Substitutions in a nanobody against a Microbacterium DUF402 protein

The starting design was a nanobody (VHH) modelled with all three of its CDR loops against a DUF402 domain-containing protein from Microbacterium. The structures and binding effects described here were inferred by computation, not observed in experiments.

Target sequence: MMLRPVPGTPVTFRWRKWNGGTHWVHACTYLGSDEHGDWFGQRPGDRSNRPGRDFVATHPCVMLLPPVGEWVLTMNAPPHPTRVYIDIAWDARWDEGGEPTAIDMDLDVVDSATRGIWIDDRDEWEEHRVAYGYPREIVAELEALAVDLETAVTAHRPPFDAPTAAHWLGILASLPAPTAP

Starting nanobody: QVQLQESGGGLVQAGGSLRLSCAASGRDFEFYSMGWFRQAPGKEREFVAAITGTGGTTYDADSVKGRFAISRDNAKNTVYLQMNSLKPEDTAVYYCAAIFVGGRLKIAKYYQYWGQGTQVTVSS

Predicted structure:
Amino acid sequence: MMLRPVPGTPVTFRWRKWNGGTHWVHACTYLGSDEHGDWFGQRPGDRSNRPGRDFVATHPCVMLLPPVGEWVLTMNAPPHPTRVYIDIAWDARWDEGGEPTAIDMDLDVVDSATRGIWIDDRDEWEEHRVAYGYPREIVAELEALAVDLETAVTAHRPPFDAPTAAHWLGILASLPAPTAP
Amino acid sequence: QVQLQESGGGLVQAGGSLRLSCAASGRDFEFYSMGWFRQAPGKEREFVAAITGTGGTTYDADSVKGRFAISRDNAKNTVYLQMNSLKPEDTAVYYCAAIFVGGRLKIAKYYQYWGQGTQVTVSS
Repeated sequence: MMLRPVPGTPVTFRWRKWNGGTHWVHACTYLGSDEHGDWFGQRPGDRSNRPGRDFVATHPCVMLLPPVGEWVLTMNAPPHPTRVYIDIAWDARWDEGGEPTAIDMDLDVVDSATRGIWIDDRDEWEEHRVAYGYPREIVAELEALAVDLETAVTAHRPPFDAPTAAHWLGILASLPAPTAP
Repeated sequence: QVQLQESGGGLVQAGGSLRLSCAASGRDFEFYSMGWFRQAPGKEREFVAAITGTGGTTYDADSVKGRFAISRDNAKNTVYLQMNSLKPEDTAVYYCAAIFVGGRLKIAKYYQYWGQGTQVTVSS
């Protein structure tokens, strides 16, 4: 539907809270798309920030925006201990201005070389679903989704497998040196 | 890649029952959420029912709630739609669809794979 940028194009990935509040903003590079969705990357030096936090990436990672707008995948380059990090999201999409955006829904699915695989931030999820008033049907949907994602990550099912990560990290590494936005 | 084939459609009297089946080919069926949609002549394709992958959570459209039930058999790579208390307004082509690990199961445009459809006709 929406025209995609040329691979190598700088793109801002903007997160928000359910109530519209600001959250993480990631300076990324668009990498292209495949059957899993649209891929982005961050290289050392790329900025990420939110209120009270300002951070510069120290390692490469790739991010996937799937066509279903309820999760966003990050896969980190080895030897980073967190192999897979999936943010459960709402309304993750390209906005009308051509910027990827998502609502952070607290729950995460994590694959760590040192800690294994689990669904993270359940306490924050329980607090925020009350404080922000998440609709019951959305809560039930996202809890079921988190379980399905954990199962797929455990099985190393593409796109959560090492070959997929290596492919997109390779594309990221082949691009010209990044320019800060 | 997933290929889907519906069966079990036909002509049935109002108040009757029908069971649709959708056979899936391809790998890792248990990681796909499955949906049933229907389309009457001149209308948009509408959501009927959906079932998640390994969790088996189900969703029904209000118009069929209490009358239709979706289920799946992962060992047979098959999803079913049991349709009871059928009404003439249930007349439509019924489509099976699949989406890899997704949560917007009521929205047709997010489904990646579709069957050819099977006709259900409910006579008064």

Residues are numbered sequentially along each chain, not by an antibody scheme. In CDR1, Asp28 formed a salt bridge and Tyr32 a hydrogen bond with target Arg157, while Phe31 lay against target Thr151, Ala152, Ala155 and Arg157. Thr54 of CDR2 hydrogen-bonded to Asp148 on a target helix. CDR3 spanned that helix, the target loop around Val68 and Glu70, and a second target loop around Pro159. Each step changed the incumbent, meaning the best design so far, and was compared with it.

Step 1 made p.Gly53Asn in CDR2, where the glycine had only grazed target Asp148. The variant was predicted to bind more weakly and was dropped. It could not be placed reliably on the target, so the cause was uncertain, though a polar amide may have been costly to bury there.

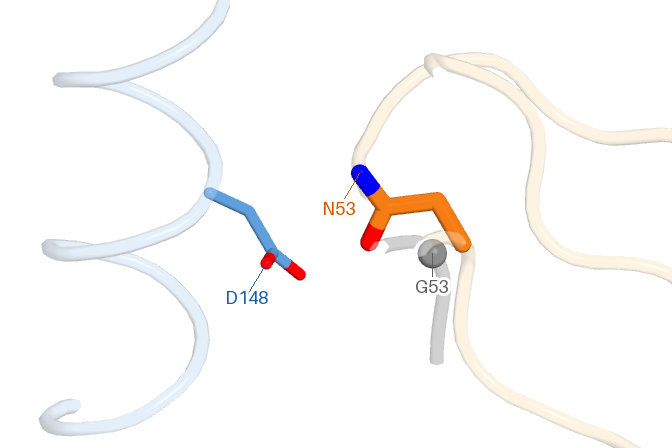
Binder p.Gly53Asn beside target Asp148, with the old residue gray, the new one orange and the target blue. Here and below, any dashes link polar atoms that lie close in one sampled model; the description keeps to bonds found in a majority of the models.

Step 2 combined p.Gly55Asp/p.Tyr110Asp. Gly55 in CDR2 had brushed target Asp148, and Tyr110 in CDR3 had rested on target Pro67 and Val68. Weaker binding was predicted, and the starting design stayed. No dependable pose emerged. Added negative charge near an acidic surface and lost ring packing were both plausible causes, but the pair could not be separated.

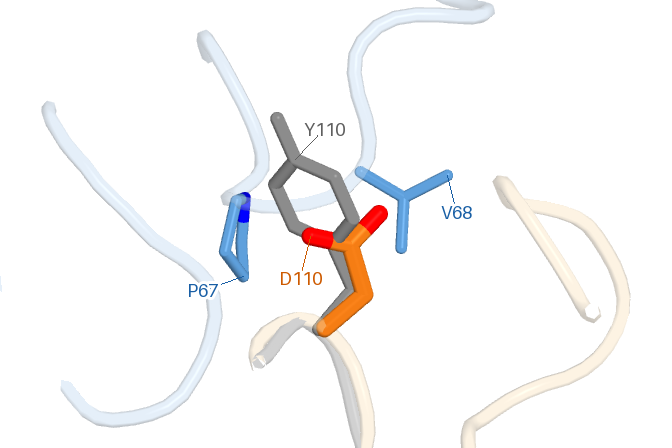
Binder p.Tyr110Asp, laid onto the earlier design's pose, with target Pro67 and Val68.

In step 3, p.Arg104Asn replaced a CDR3 arginine that lay against target Glu70 and made a backbone hydrogen bond with target Glu141. This design was predicted to bind more weakly and was set aside. Its placement was uncertain, but a short, neutral side chain probably suited these glutamates less than a long, positive one.

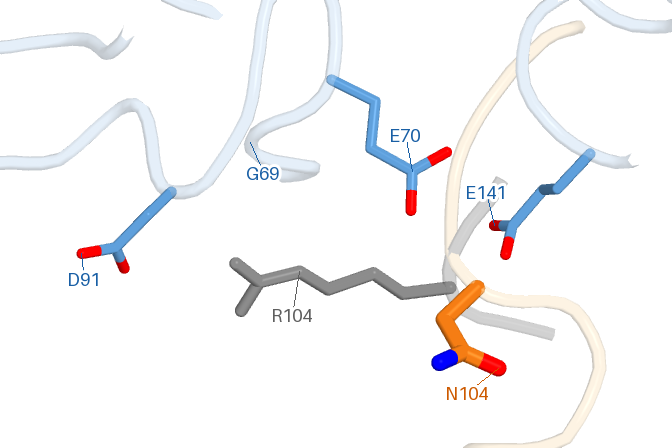
Binder p.Arg104Asn among target Gly69, Glu70, Asp91 and Glu141.

Step 4, p.Tyr110Gly, removed the ring that covered target Pro67 and Val68. The prediction was for weaker binding, so tyrosine remained. Although the model gave no trustworthy pose, glycine presumably gave up that packing and may also have loosened CDR3.

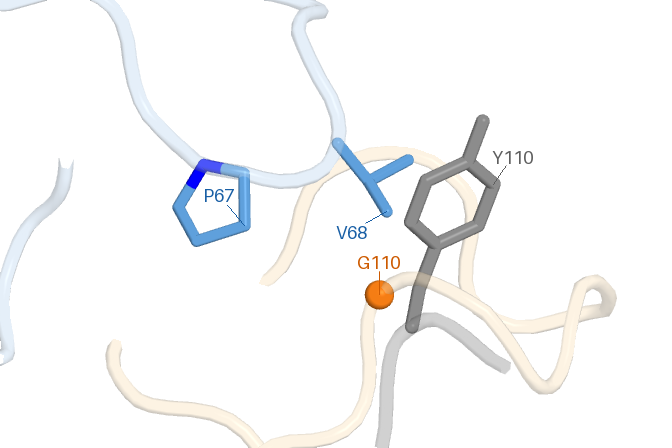
Binder p.Tyr110Gly next to target Pro67 and Val68.

Step 5 introduced p.Gly53Leu at the CDR2 glycine that skimmed target Asp148. The variant was predicted to bind more tightly and became the incumbent. Leu53 packed against Asp148, and binder Tyr59 gained contact with target Glu141, although binder Thr54 lost a hydrogen bond to Asp148. Given the result with asparagine, the likely benefit was filling the space with a nonpolar side chain.

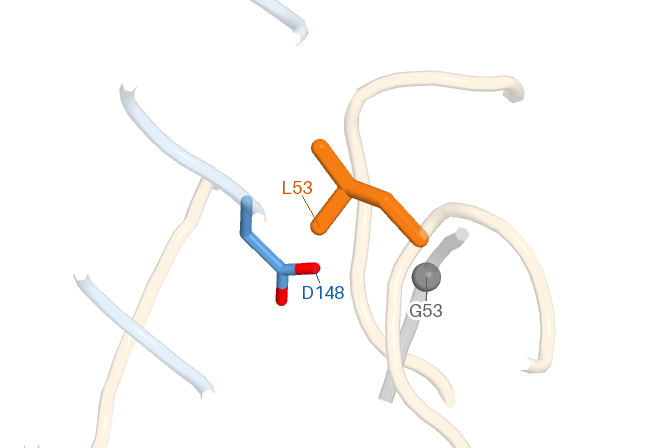
Binder p.Gly53Leu beside target Asp148.

Step 6 made p.Arg104Trp, at an arginine that now leaned on target Glu70 and Trp90. The variant was predicted to bind much more weakly and was discarded. It had no reliable pose. Since neither a small amide nor a large ring had replaced arginine successfully, the position seemed to need positive charge with flexible reach.

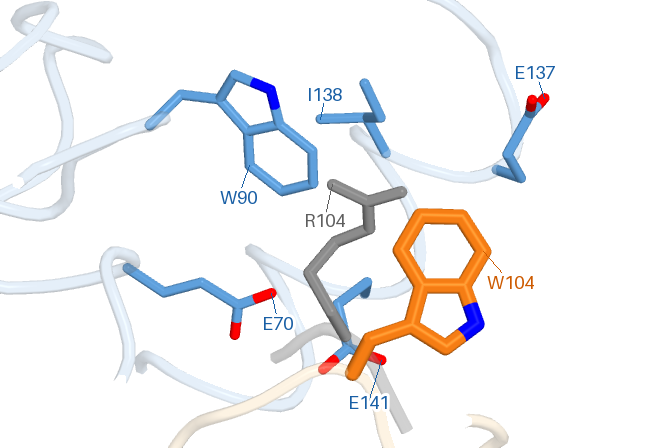
Binder p.Arg104Trp with target Glu70, Trp90, Glu137, Ile138 and Glu141.

In step 7, p.Glu30Trp changed a CDR1 residue that had no consistent contact with the target. Predicted binding weakened, and the incumbent stood. The variant could not be positioned with confidence, and the contacts did not explain the loss.

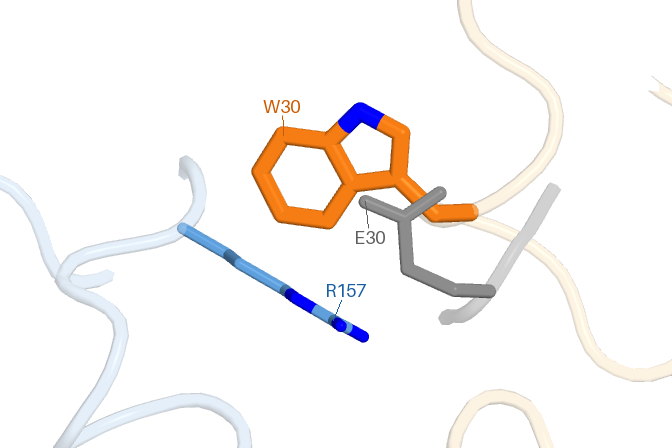
Binder p.Glu30Trp near target Arg157.

Step 8 paired p.Asp28Asn/p.Tyr110Trp. Asp28 had been salt-bridged to target Arg157, while Tyr110 in this incumbent only brushed target Val68 and Glu70. Predicted binding was about the same, and neither substitution was kept. Asn28 hydrogen-bonded to Arg157, Trp110 covered target Pro67 and Val68, and binder Thr54 met target Thr151. Either both changes were near neutral or their effects cancelled.

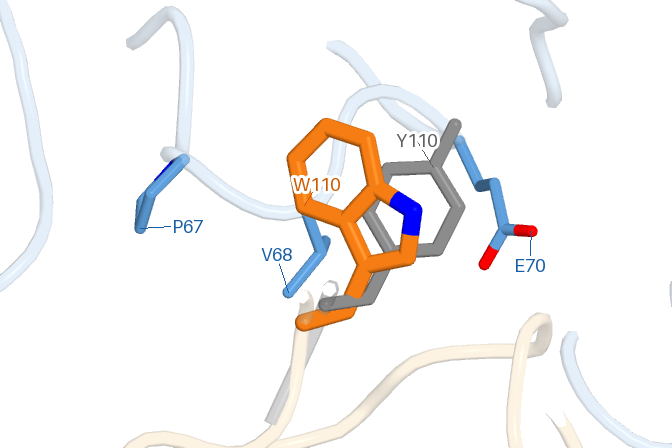
Binder p.Tyr110Trp with target Pro67, Val68 and Glu70.

Step 9, p.Lys106Glu, reversed the charge of a CDR3 residue in light contact with target Glu141. The design was predicted to bind more weakly, so lysine stayed. No clear pose was available, but repulsion from the glutamates of the target helix was a reasonable explanation.

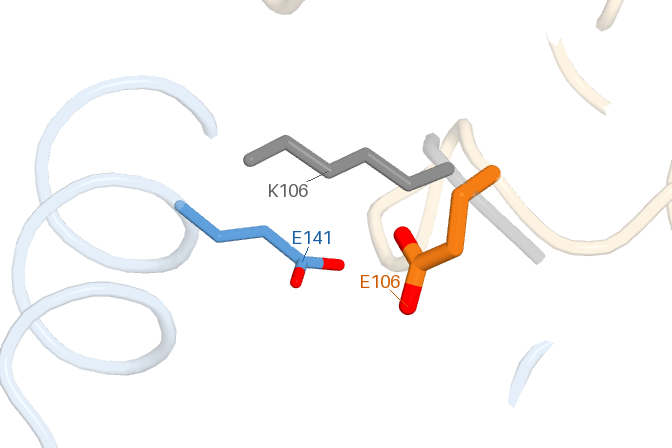
Binder p.Lys106Glu near target Glu141.

Step 10 altered CDR2 with p.Leu53Phe/p.Thr57Ser. Leu53 had pressed on target Asp148, and Thr57 had just reached target Ala144. Much weaker binding was predicted, and the pair was rejected. The variant had no settled placement. A rigid phenyl ring may have been too bulky for the space leucine occupied, though the serine could also have contributed.

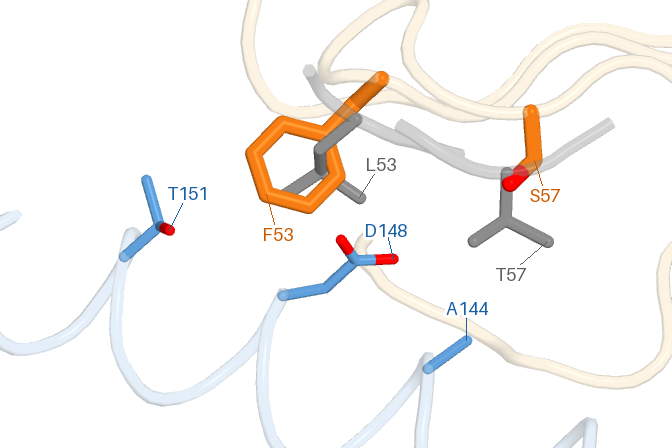
Binder p.Leu53Phe/p.Thr57Ser with target Ala144, Asp148 and Thr151.

Step 11 made p.Asp28Asn alone, at the aspartate paired with target Arg157. Predicted binding hardly changed, and the incumbent was retained. Asn28 hydrogen-bonded to Arg157 and lay against it, while binder Tyr59 lost contact with target Glu141. A neutral hydrogen-bonding partner apparently served about as well as the charge, which suggested that Trp110 in step 8 had also been near neutral.

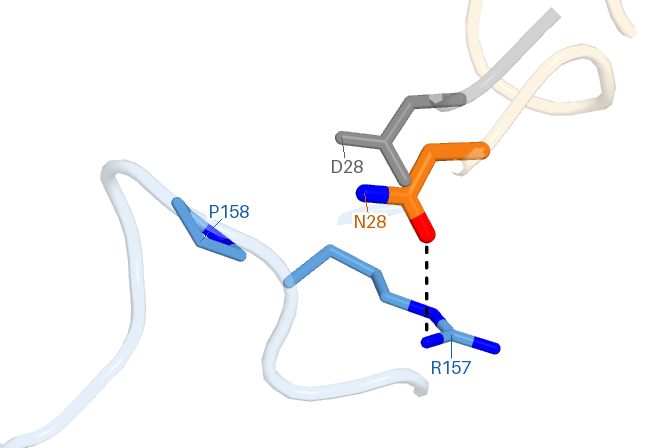
Binder p.Asp28Asn beside target Arg157 and Pro158.

In step 12, p.Thr52Arg replaced a CDR2 threonine that scarcely reached target Ala144 and Asp148. This variant was predicted to bind much more tightly and took over as incumbent. Arg52 lay along both residues and formed a salt bridge with Asp148. Binder Tyr110 gained packing and a hydrogen bond with target Glu70, whereas binder Tyr59 left target Glu141 and binder Val101 lost its backbone hydrogen bond with target Trp71. Arginine probably helped by covering the helix surface above the small alanine while bringing a positive charge to the aspartate.

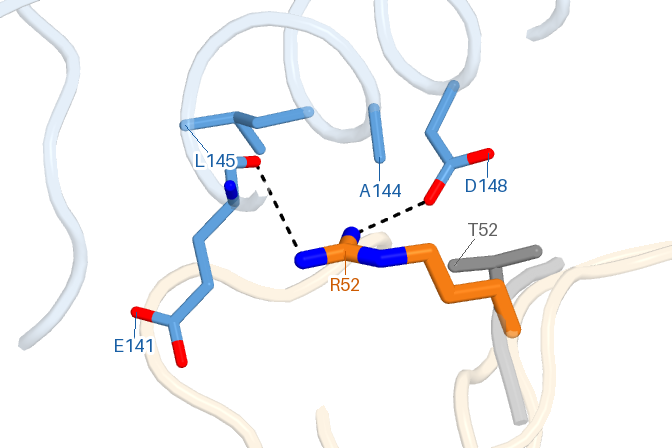
Binder p.Thr52Arg with target Glu141, Ala144, Leu145 and Asp148.

Step 13 made p.Leu53Lys at the neighboring leucine, which also rested on target Asp148. The design was predicted to bind far more weakly, and leucine was kept. No credible pose was found. Being near an aspartate was apparently not enough to favor a cation, perhaps because lysine was partly buried or sat too close to binder Arg52.

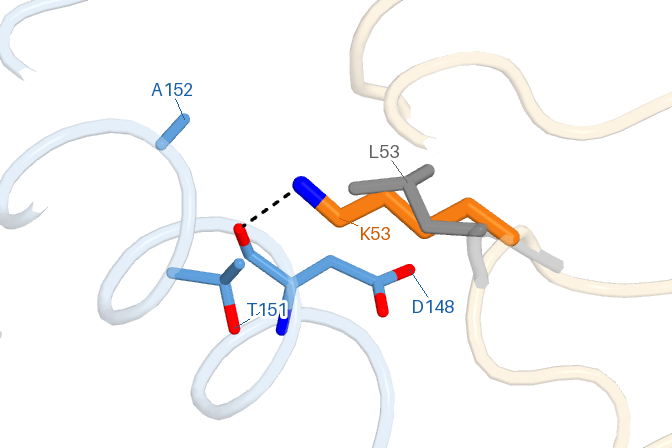
Binder p.Leu53Lys with target Asp148, Thr151 and Ala152.

Step 14 combined p.Thr54Ser/p.Phe100Tyr. Thr54 by then had no stable target contact, and Phe100 in CDR3 sat on target Pro159 and Phe160. Tighter binding was predicted, and both substitutions entered the incumbent. Tyr100 packed against target His36 and Pro158 and hydrogen-bonded to the Pro158 backbone, while Ser54 grazed target Asp148. Binder Val101 shifted from target Asp148 to Ala152, and binder Glu30 lost a salt bridge it had by then formed with target Arg157. The tyrosine's hydrogen bond was a plausible source of the gain, but neither substitution was tested alone.

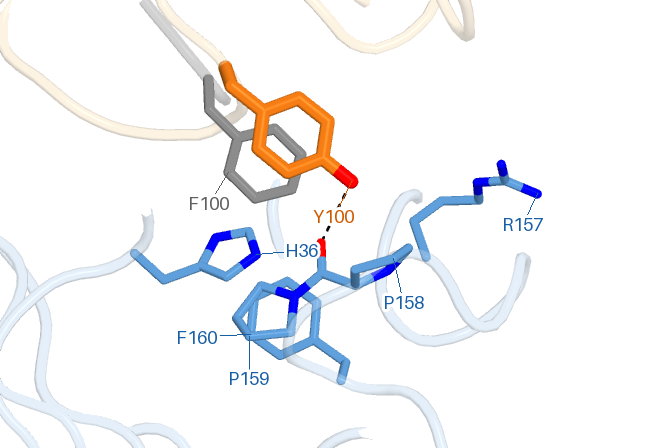
Binder p.Phe100Tyr with target His36 and Arg157 through Phe160.

Step 15 introduced p.Phe31Gln/p.Ser54Asn. Phe31 had covered target Thr151, Ala152, Ala155 and Arg157, and Ser54 had lightly touched target Asp148. The pair was predicted to bind much more weakly and was dropped. Gln31 kept only Arg157, while Asn54 settled against Asp148. Binder Val101 moved from Ala152 back to Asp148, and binder Lys106 lost a salt bridge with target Glu137. Uncovering the nonpolar patch at the end of the helix was a likely cost, although the asparagine's share was unknown.

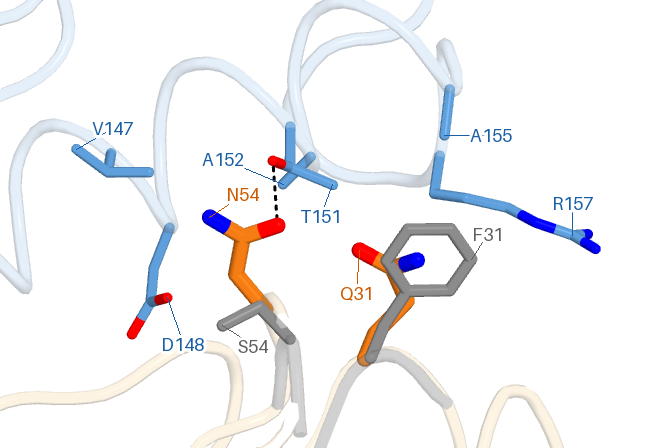
Binder p.Phe31Gln/p.Ser54Asn with target Asp148, Thr151, Ala152, Ala155 and Arg157.

In step 16, p.Tyr110Gln replaced a tyrosine that now lay on target Val68 and Gly69 and hydrogen-bonded to target Glu70. The variant was predicted to bind about as tightly, so the incumbent stayed. Gln110 only skimmed those residues, but binder Ile99 and Gln112 came to rest on Val68, and binder Val101 traded target Ala152 for Asp148. Other CDR3 residues seemed able to compensate for the missing ring in this design.

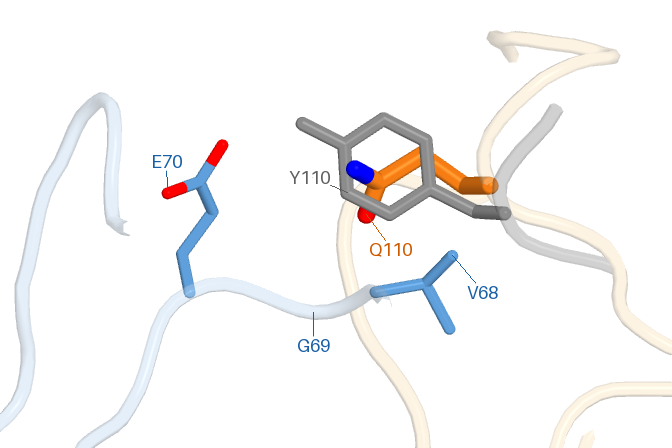
Binder p.Tyr110Gln beside target Val68, Gly69 and Glu70.

Step 17, p.Arg52Lys, exchanged the arginine that lay along target Ala144 and Asp148 and was salt-bridged to the latter. Predicted binding became much weaker, and arginine was retained. Lys52 preserved the salt bridge but not the packing, and binder Leu53 lost contact with target Thr151. Charge alone thus appeared insufficient, and arginine's longer reach and flat guanidinium group probably helped seat CDR2 on the helix.

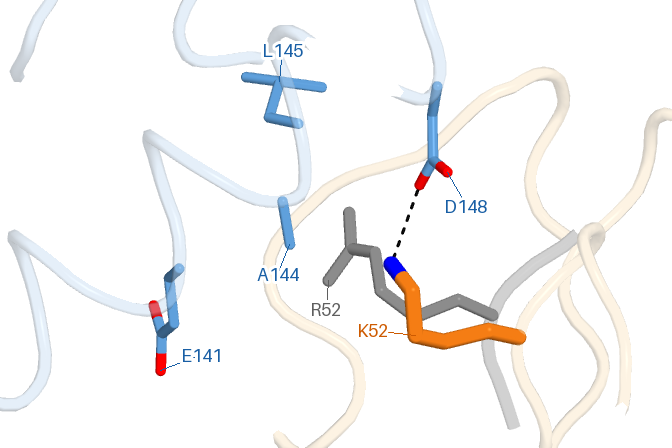
Binder p.Arg52Lys with target Glu141, Ala144, Leu145 and Asp148.

Step 18 made p.Leu53Gly/p.Gly103His. Leu53 had packed against target Asp148 and Thr151, and Gly103 in CDR3 had brushed target Gly69, Glu70 and Leu145. The variant was predicted to bind far more weakly and was not kept. Gly53 hardly reached Asp148, while His103 contacted target Val68 and Trp71 and hydrogen-bonded to the Val68 backbone. Binder Ser54 moved onto Asp148 and Thr151, but binder Phe31 lost Thr151 and binder Tyr110 lost Gly69. Removing leucine probably hurt, in line with step 5, though histidine may also have disturbed CDR3 despite its new contacts.

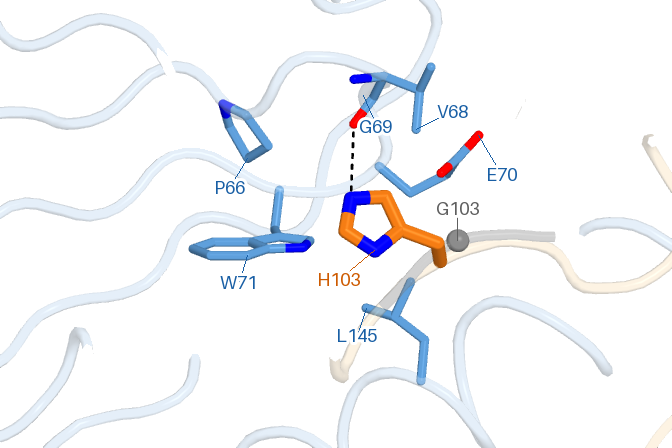
Binder p.Gly103His with target Val68, Gly69, Glu70, Trp71 and Leu145.

The best design overall came from step 14 and carried p.Thr52Arg/p.Gly53Leu/p.Thr54Ser/p.Phe100Tyr. It was predicted to bind much more tightly than the starting nanobody, and its interface was modelled with confidence.

Final nanobody: QVQLQESGGGLVQAGGSLRLSCAASGRDFEFYSMGWFRQAPGKEREFVAAIRLSGGTTYDADSVKGRFAISRDNAKNTVYLQMNSLKPEDTAVYYCAAIYVGGRLKIAKYYQYWGQGTQVTVSS

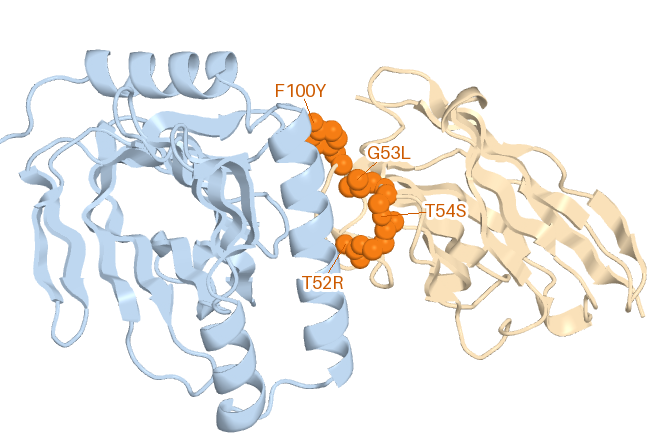
The whole final complex, with the target pale blue, the binder pale orange and side chains that differ from the start as orange spheres.

Against this target, the predictions favored close packing along the helix together with well-placed positive charge. At target Ala144, Asp148 and Thr151, that meant arginine at binder position 52 and a medium-sized nonpolar leucine at 53. Binder Arg104 and Lys106 supplied long cationic side chains for target Glu141 and Glu137, respectively. Binder Phe31 and Val101 covered the nonpolar surface around target Ala152, and binder Tyr100 offered a ring and a hydrogen bond to target Pro158, although the evidence at positions 31 and 100 came from paired substitutions.

The predictions allowed more freedom at binder position 28, which accepted asparagine, and at 110, which accepted glutamine and apparently tryptophan, though glycine there weakened the starting design. They favored avoiding lysine at 52, glycine, asparagine, lysine and possibly phenylalanine at 53, tryptophan at 30, and removal of the positive charge at 104 or its reversal at 106.